The binder covers a largely hydrophobic surface on the helices near the C-terminal end of the target, an immunity repressor, along with the proline-rich loops beside them. The starting design is a three-helix minibinder of 78 residues. All structures and binding effects described here come from calculation, not experiment.

Target sequence: MATSTRPEPPREAALIEAARKRARLSVREAARQAGLSDARWRQITSGYQSVSGSHIAVKAPADTLARMAQVLRITGEELVEVGREDAAKALRDITPIPEVTPAGGYSPPIDAVYEILAALPPEAQDEVIRRLRRPANPPVAEPNLSKDRRAG

Starting binder sequence: SNPFEEFFETLNENQIEYQLYLLDINIRFYKYVKKKAGPKDPGIADFSQKMIDIFEEMRMLARKVLKMKRAERRARNQ

Predicted starting complex, target first:
């Protein structure tokens, strides 16, 4: 809805700006990493754009906010806290998470792991393999936890 | 010396920044896998911990090399 007054900034604006400052990223650099123009980033964090002297409210699409969150390492829980569960769901879709398979295993996101490992020269690949072949530490069997089940 | 550090030294700043992005994704992934495996799947938890350890070391070394390349660039521009 277009108005002659500025809309209230969206709740995620403070979250985004705090996370950008924590990451020590300028607006230009953060926008570049998220695939946005500087202007688009500023529209999203201010909550409006100006068209013919009016301020039109702007709300970031869920997938756009999810990409911004990925760049800034904002968690899905933080997005839910500011009312953007839609972006939290989109963030899960673009953040690699394991799938639980019918065989009871976990599958890593092949593209991201493959890109790291395939980029390594042979000597570094061999070092990864060597570390993965090391014997496992024995599991810590029950320490003296006589109770982790106490009622609150 | 360390073969991961040698690798990052061959990359430019943009390439190292991309590697850091991928490393962050994979560290988060394997921490999630380890948490879900728990004592039920100790082999998966152990594998995941090894991947976390490897990628955290790579991330530390990539950050180190990136810092040095940025400093070298600043010195050249003076």
């Amino acid at each position: 809805m277009a108005t002659s007054t500025r809309p209230e900034p969206p709740r995620e604006a403070a979250l985004i700006e705090a996370a950008r400052k924590r990451a020590r990223l300028s607006v230009r650099e953060a926008a570049r990493q998220a695939g946005l123009s500087d202007a688009r980033w500023r529209q999203i964090t201010s909550g409006y754009q100006s068209v013919s002297g009016s301020h039109i409210a702007v709300k970031a699409p869920a997938d756009t906010l999810a990409r911004m969150a990925q760049v800034l390492r904002i968690t899905g829980e933080e997005l839910v806290e500011v009312g953007r569960e839609d972006a939290a769901k989109a963030l899960r879709d673009i953040t690699p998470i394991p799938e639980v398979t019918p065989a009871g295993g976990y599958s890593p996101p092949i593209d991201a792991v493959y890109e790291i490992l395939a980029a390594l020269p042979p000597e570094a690949q061999d070092e990864v393999i060597r570390r993965l072949r090391r014997p496992a530490n024995p599991p810590v069997a029950e320490p003296n936890l006589s109770k982790d089940r106490r009622a609150g | 010396s360390n073969p991961f550090e040698e690798f990052f030294e061959t990359l430019n700043e943009n390439q190292i920044e991309y590697q850091l992005y991928l490393l962050d994704i994979n560290i988060r992934f394997y921490k999630y896998v380890k948490k879900k495996a728990g004592p039920k799947d100790p082999g998966i938890a152990d594998f995941s911990q090894k991947m976390i350890d490897i990628f955290e070391e790579m991330r530390m070394l990539a950050r180190k090399v990136l810092k040095m390349k940025r400093a070298e660039r600043r010195a050249r521009n003076q």

Each candidate is compared with its parent, the best design up to that point. Mutations are always in the binder, and all residues numbered above 78 belong to the target.

## Candidate 1: Asp41Ser + Phe55Leu

Asp41, in a loop, grazes target Tyr106, while Phe55 in helix 3 rests on Ile116. Predicted binding is essentially unchanged, and the parent stays. The binder shifts and neither new residue keeps a steady contact, so these contacts seem dispensable in this design.

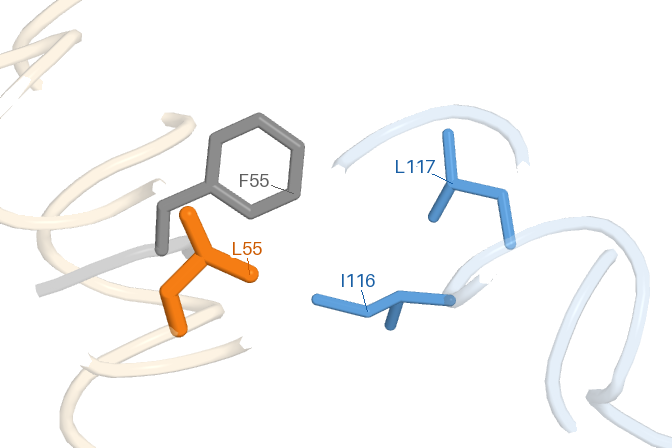
Phe55Leu near target Ile116 and Leu117, with the old side chain gray, the new one orange and target residues blue. The close-ups each come from a single predicted structure, whose polar contacts are dashed; the discussion ignores those that don't recur across predictions.

## Candidate 2: Phe29Ser

Phe29 in helix 2 lies against target Pro98, Ser107, Pro108 and Pro109. Computed binding goes up, making this the new parent. Ser29 touches only Pro108, but the binder moves, bringing Tyr30 onto Pro108 and Val33 onto Ser107. The smaller side chain may let its neighbors settle against the loop.

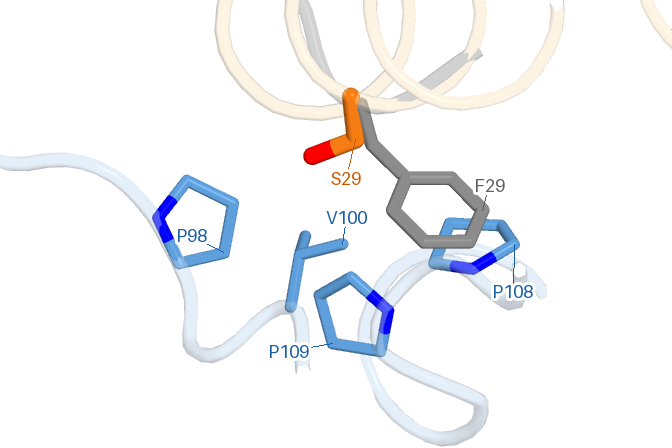
Phe29Ser with target Pro98, Val100, Pro108 and Pro109, the old binder overlaid on the new pose.

## Candidate 3: Gln19Asn + Ser29Ile

In helix 2, Gln19 brushes target Ile116 and Ala119, and Ser29 contacts Pro108. The candidate underperforms in silico and is dropped. It cannot be placed reliably on the target, so contacts offer no explanation.

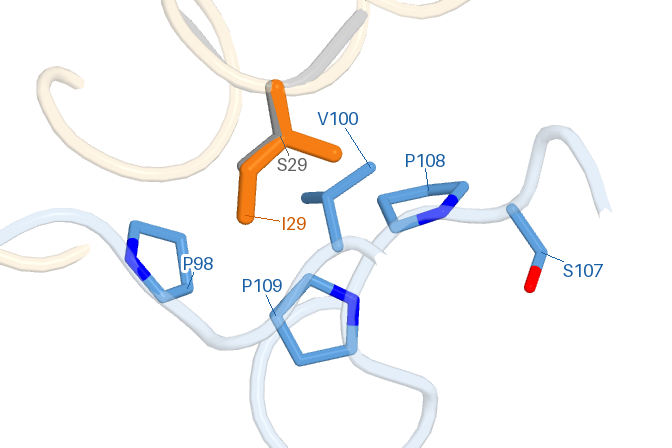
Ser29Ile overlaid on the earlier pose, near target Pro98 and Ser107 to Pro109.

## Candidate 4: Tyr32His

Tyr32 in helix 2 has no stable target contact in this parent. The predicted effect is neutral, and the mutation is not kept. Although the binder shifts, His32 also stays free of the target.

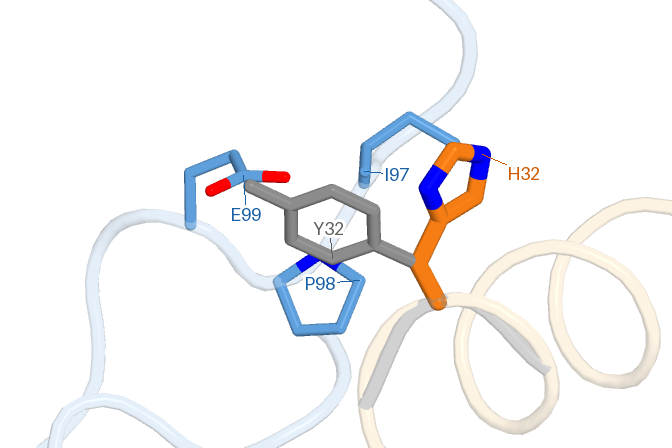
Tyr32His near target Ile97, Pro98 and Glu99, the old binder overlaid on the new pose.

## Candidate 5: Gln19Met + Asn26Ala

Gln19 lightly touches target Ile116 and Ala119, while Asn26, also in helix 2, sits on Ala112, Val113 and Ile116. The calculation favors the pair, which becomes the parent. Met19 packs against Ile116, and Ala26 only skims Val113 and Ile116. As the binder moves, Leu22 and Ile25 reach Ala112, and Ser29 trades Pro108 for Pro109, while Tyr30 leaves Pro108 and Phe4 leaves Leu120. Removing polar amides from a hydrophobic patch plausibly helps, though the two effects cannot be separated.

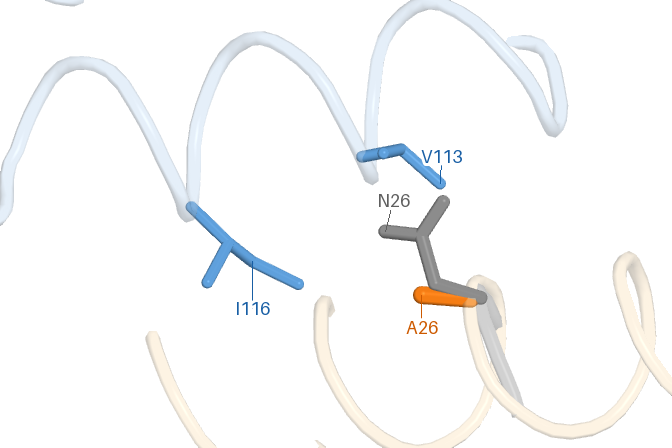
Asn26Ala with target Val113 and Ile116, the old binder overlaid on the new pose.

## Candidate 6: Tyr21His + Leu22Val

In helix 2, Tyr21 makes no steady contact, and Leu22 covers target Ala112 and Ile116. Predicted binding is reduced, so the parent stands. His21 is also free, Val22 keeps both partners, and Met58 gains Ile116. The contacts do not explain the loss, although β-branched valine generally suits helices less well than leucine.

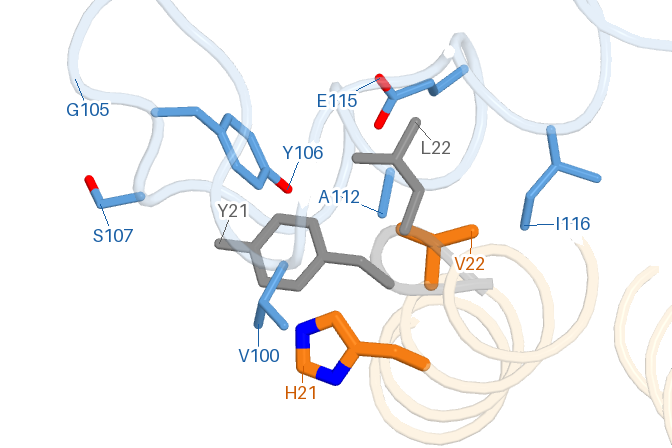
Leu22Val and Tyr21His near target Tyr106, Ala112, Glu115 and Ile116.

## Candidate 7: Ile25Phe + Met58Val

Ile25 in helix 2 touches target Ala112, and Met58 in helix 3 touches Leu120. Computed binding goes down sharply, and both mutations are discarded. Phe25 keeps Ala112, but Val58 loses the target. Despite gains elsewhere, Leu22 leaves Ala112 and Phe55 leaves Leu117. Valine may be too short, or the ring may displace helix 2.

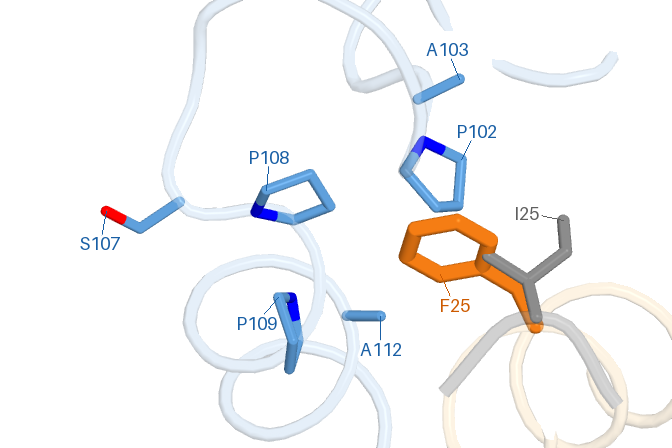
Ile25Phe near target Pro108, Pro109 and Ala112.

## Candidate 8: Phe55Met + Glu57Phe

In helix 3, Phe55 now spans target Val113, Ile116 and Leu117, and Glu57 forms a salt bridge with Arg131. The predicted effect is negative, leaving the parent in place. Met55 retains only Ile116, and Phe57 lies against Arg131 without pairing its charge. Either loss could outweigh a new hydrogen bond from Arg28 to the backbone of target Arg92.

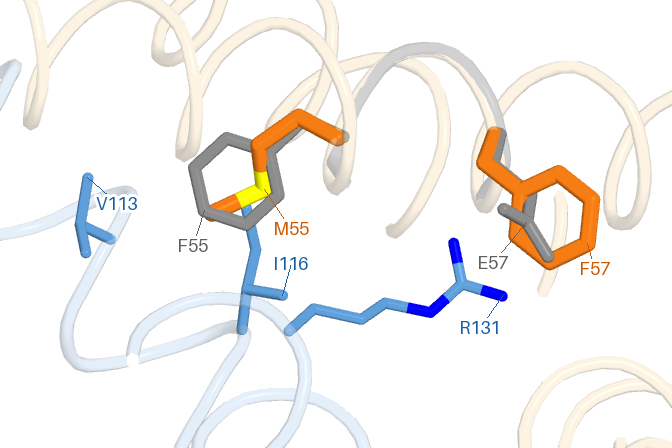
Phe55Met and Glu57Phe with target Val113, Ile116 and Arg131, the old binder overlaid on the new pose.

## Candidate 9: Ser29Phe + Tyr30Phe + Ala45Arg

Ser29 contacts target Pro109, Tyr30 contacts Val113, and Ala45 in helix 3 has no steady partner. This candidate outperforms the parent in silico and replaces it. Phe29 covers Pro109 and Ile110, Phe30 keeps Val113, and Arg45 stays free. Ile25 gains Pro109, while Glu6 approaches the like-charged Glu123. The restored Phe29 meets a different patch than it did originally, so its value may depend on the pose, but no single mutation can be credited.

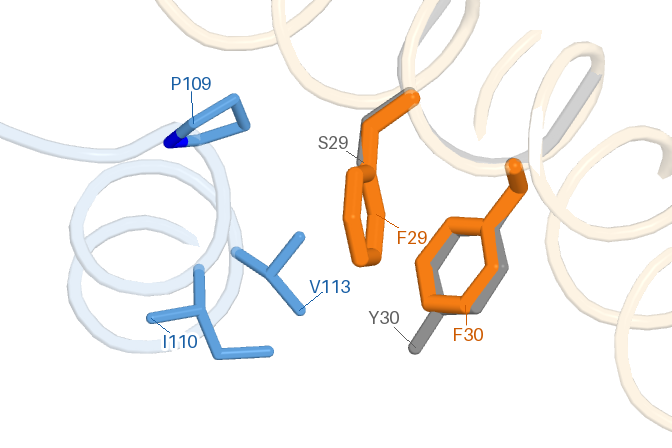
Ser29Phe and Tyr30Phe with target Pro109, Ile110 and Val113, the old binder overlaid on the new pose.

## Candidate 10: Glu13Met

Glu13 in helix 2 lies outside the interface. Computed binding holds about level, and the parent is retained. Met13 finds no partner either.

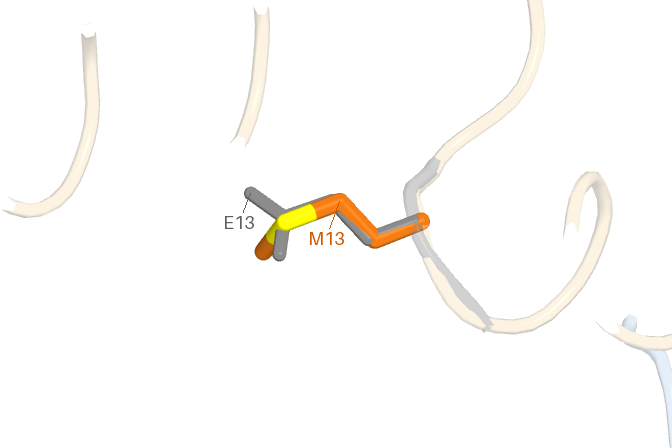
Glu13Met, the old binder overlaid on the new pose, with no target residue close enough to draw.

## Candidate 11: Glu17Tyr

Glu17 in helix 2 has no lasting target contact. The calculation shows no clear preference, so the parent stays. Tyr17 gains no contact, and a shift separates Asp46 from target Ala136 at little apparent cost.

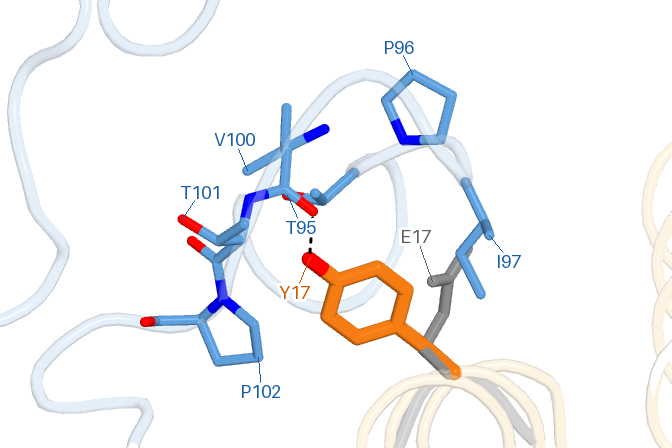
Glu17Tyr near target Thr95 to Ile97 and Val100 to Pro102, the old binder overlaid on the new pose.

## Candidate 12: Lys50Trp + Ile54Trp

In helix 3, Lys50 packs against target Leu132 and hydrogen-bonds to the backbone of Leu132 and Arg134. Ile54 nestles among Val128, Arg131 and Leu132. The pair is strongly disfavored by the calculation and is dropped. No reliable binding arrangement emerges, perhaps because two large rings crowd this close-fitting site.

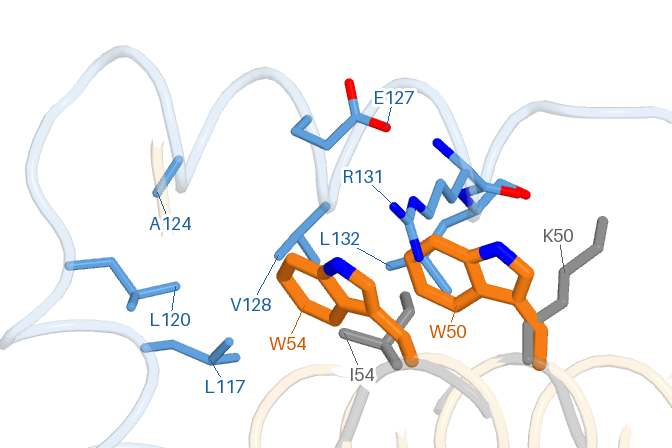
Lys50Trp and Ile54Trp overlaid on the earlier pose, near target Val128, Arg131 and Leu132.

## Candidate 13: Tyr21Asp + Ile54Phe

Tyr21 has no steady partner, whereas Ile54 contacts target Val128, Arg131 and Leu132. Predicted binding is greatly reduced, and the parent stands. Asp21 stays free. Phe54 keeps Val128 but exchanges its other partners for Leu117, and Met58 loses Leu120 as Phe4 gains it. The ring probably disrupts the packing, though Asp21 may contribute.

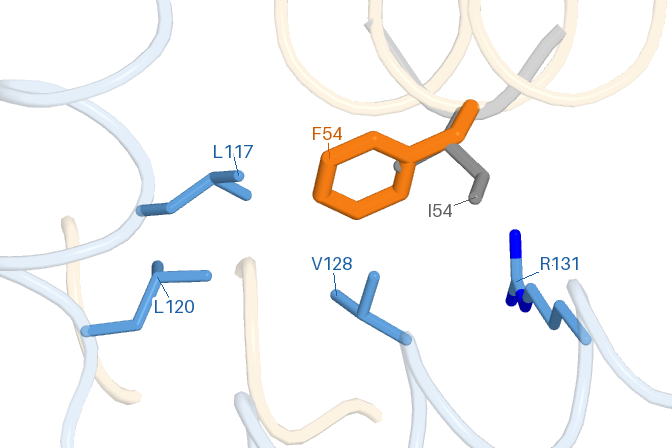
Ile54Phe with target Leu117, Leu120, Val128 and Arg131, the old binder overlaid on the new pose.

## Candidate 14: Tyr21Lys + Ile25Leu + Met58Gln

Tyr21 is off the interface, Ile25 contacts target Pro109 and Ala112, and Met58 contacts Ile116 and Leu120. The predicted effect is strongly negative, and nothing is carried forward. Lys21 remains free, Leu25 loses Pro109, and Gln58 merely skims Ile116, Leu120 and Val128. A polar amide likely suits that hydrophobic patch poorly, but its share of the loss is unknown.

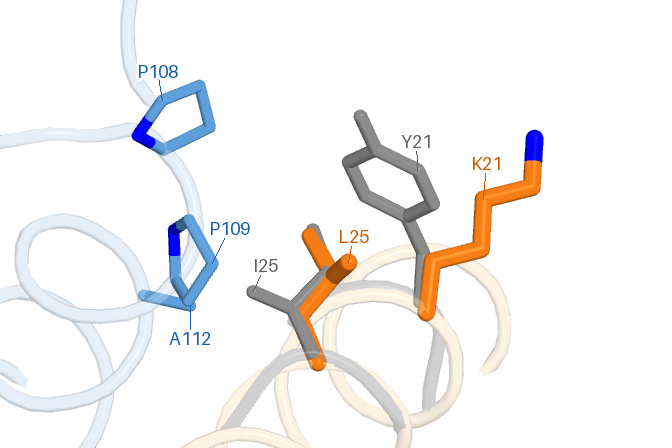
Ile25Leu and Tyr21Lys near target Pro108, Pro109 and Ala112, the old binder overlaid on the new pose.

## Candidate 15: Lys50Trp + Leu66Gln

Lys50 hydrogen-bonds to the target backbone at Leu132 and Arg134, while Leu66, later in helix 3, makes no steady contact. Computed binding goes down, and the parent is kept. Gln66 stays free. Trp50 spreads over Leu132 and Arg134 to Ala136, but the hydrogen bonds disappear and Asp46 leaves Ala136. The added packing may not repay the lost bonds.

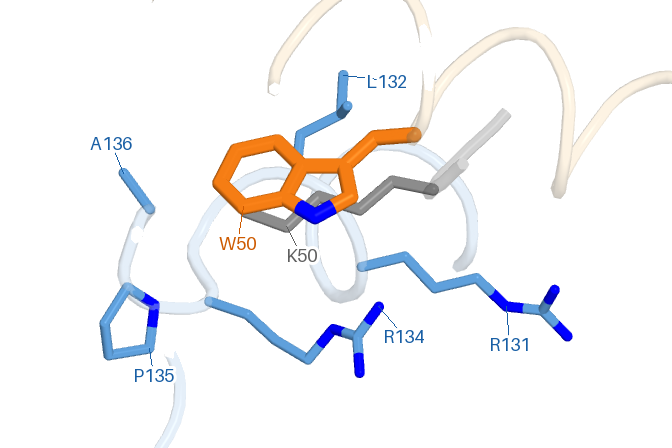
Lys50Trp with target Arg131, Leu132 and Arg134 to Ala136.

## Candidate 16: Leu22Ile + Phe30Leu + Arg73Glu

Leu22 touches target Ala112, Glu115 and Ile116, Phe30 touches Val113, and Arg73 in helix 3 has no steady partner. The candidate underperforms in silico and is set aside. Ile22 loses Ala112, Leu30 keeps Val113, and Glu73 is free. Ala26 and Met51 gain contacts, but Pro3 leaves Glu123 and Ile54 leaves Leu132. As in candidate 6, β-branching at position 22 is a possible cause.

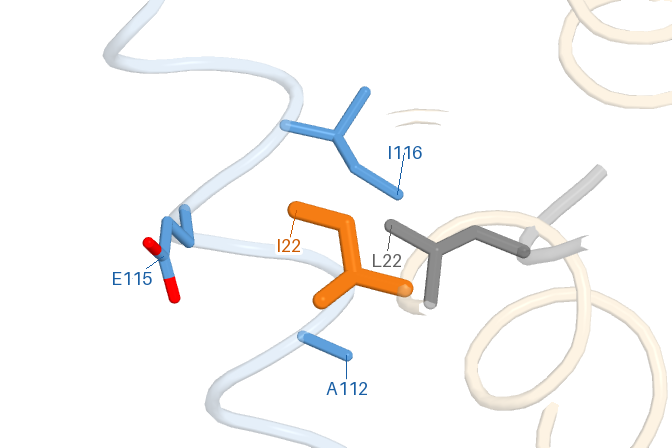
Leu22Ile with target Ala112, Glu115 and Ile116.

## Candidate 17: Glu17Arg + Arg74Lys

Neither Glu17 nor Arg74, in helix 3, steadily touches the target. Predicted binding is about unchanged, so the parent remains. Lys74 stays free, Arg17 grazes Thr101, and Leu22 and Ile25 reach Tyr106, apparently adding little.

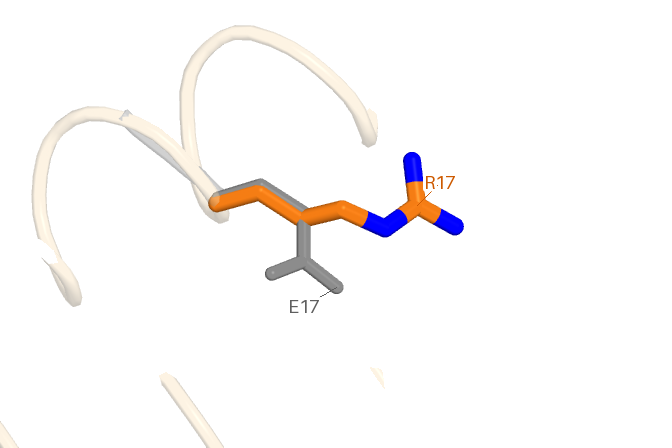
Glu17Arg, the old binder overlaid on the new pose, with no target residue close enough to draw.

## Candidate 18: Arg70Phe

Arg70 in helix 3 lies outside the interface. The predicted effect is negligible, and the mutation is not adopted. Phe70 likewise has no steady target contact.

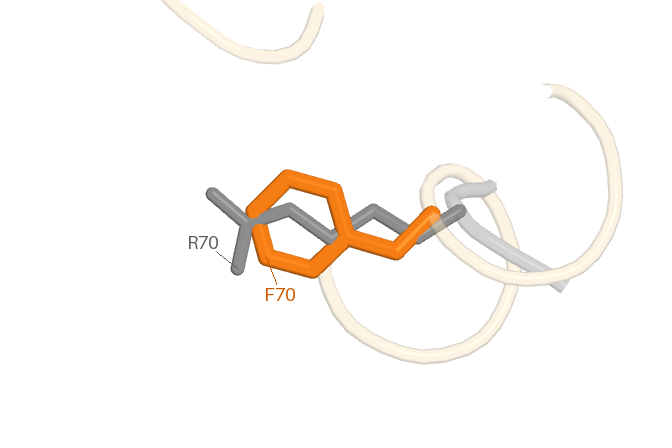
Arg70Phe, the old binder overlaid on the new pose, with no target residue close enough to draw.

## What the predictions favor

Candidate 9 is the best design, carrying Gln19Met + Asn26Ala + Tyr30Phe + Ala45Arg, with Phe29 restored. It far outperforms the starting design in silico, and its interface is modelled with confidence.

Final binder sequence: SNPFEEFFETLNENQIEYMLYLLDIAIRFFKYVKKKAGPKDPGIRDFSQKMIDIFEEMRMLARKVLKMKRAERRARNQ

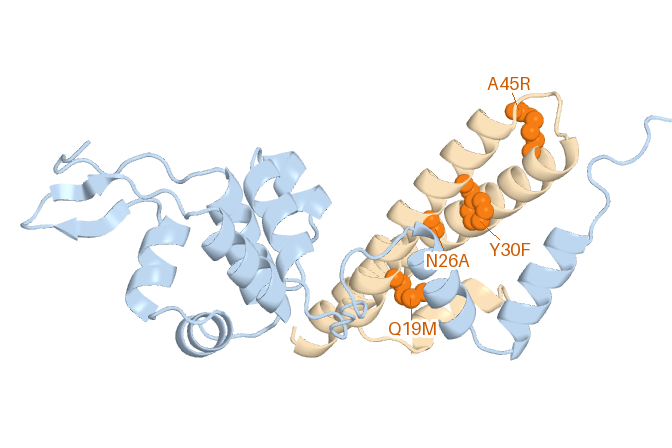
The final complex, with the target pale blue, the binder pale orange and side chains that differ from the start as orange spheres.

The predictions favor closely fitted nonpolar side chains over the target surface from Pro109 to Leu132. In binder helix 2, these are Met19, Leu22, Ile25, a small Ala26, Phe30 and, in this pose, Phe29. In helix 3, they are a compact Ile54, a broad Phe55 and a long Met58. Pro3, Phe4 and Phe7 of helix 1 cover the stretch from Ala119 to Val128 but are untested. Polar contacts line the edges: Lys50 with the target backbone, Glu57 with Arg131, and the untested Tyr18 with Glu115.

The calculations argue against aromatics at position 54, short or polar residues at 58, β-branching at 22, and trading Lys50 or Glu57 for rings. These cautions are inferences, since each comes from combined mutations. Changes at positions 13, 17, 32, 70 and 74, which have little or no target contact, make little predicted difference.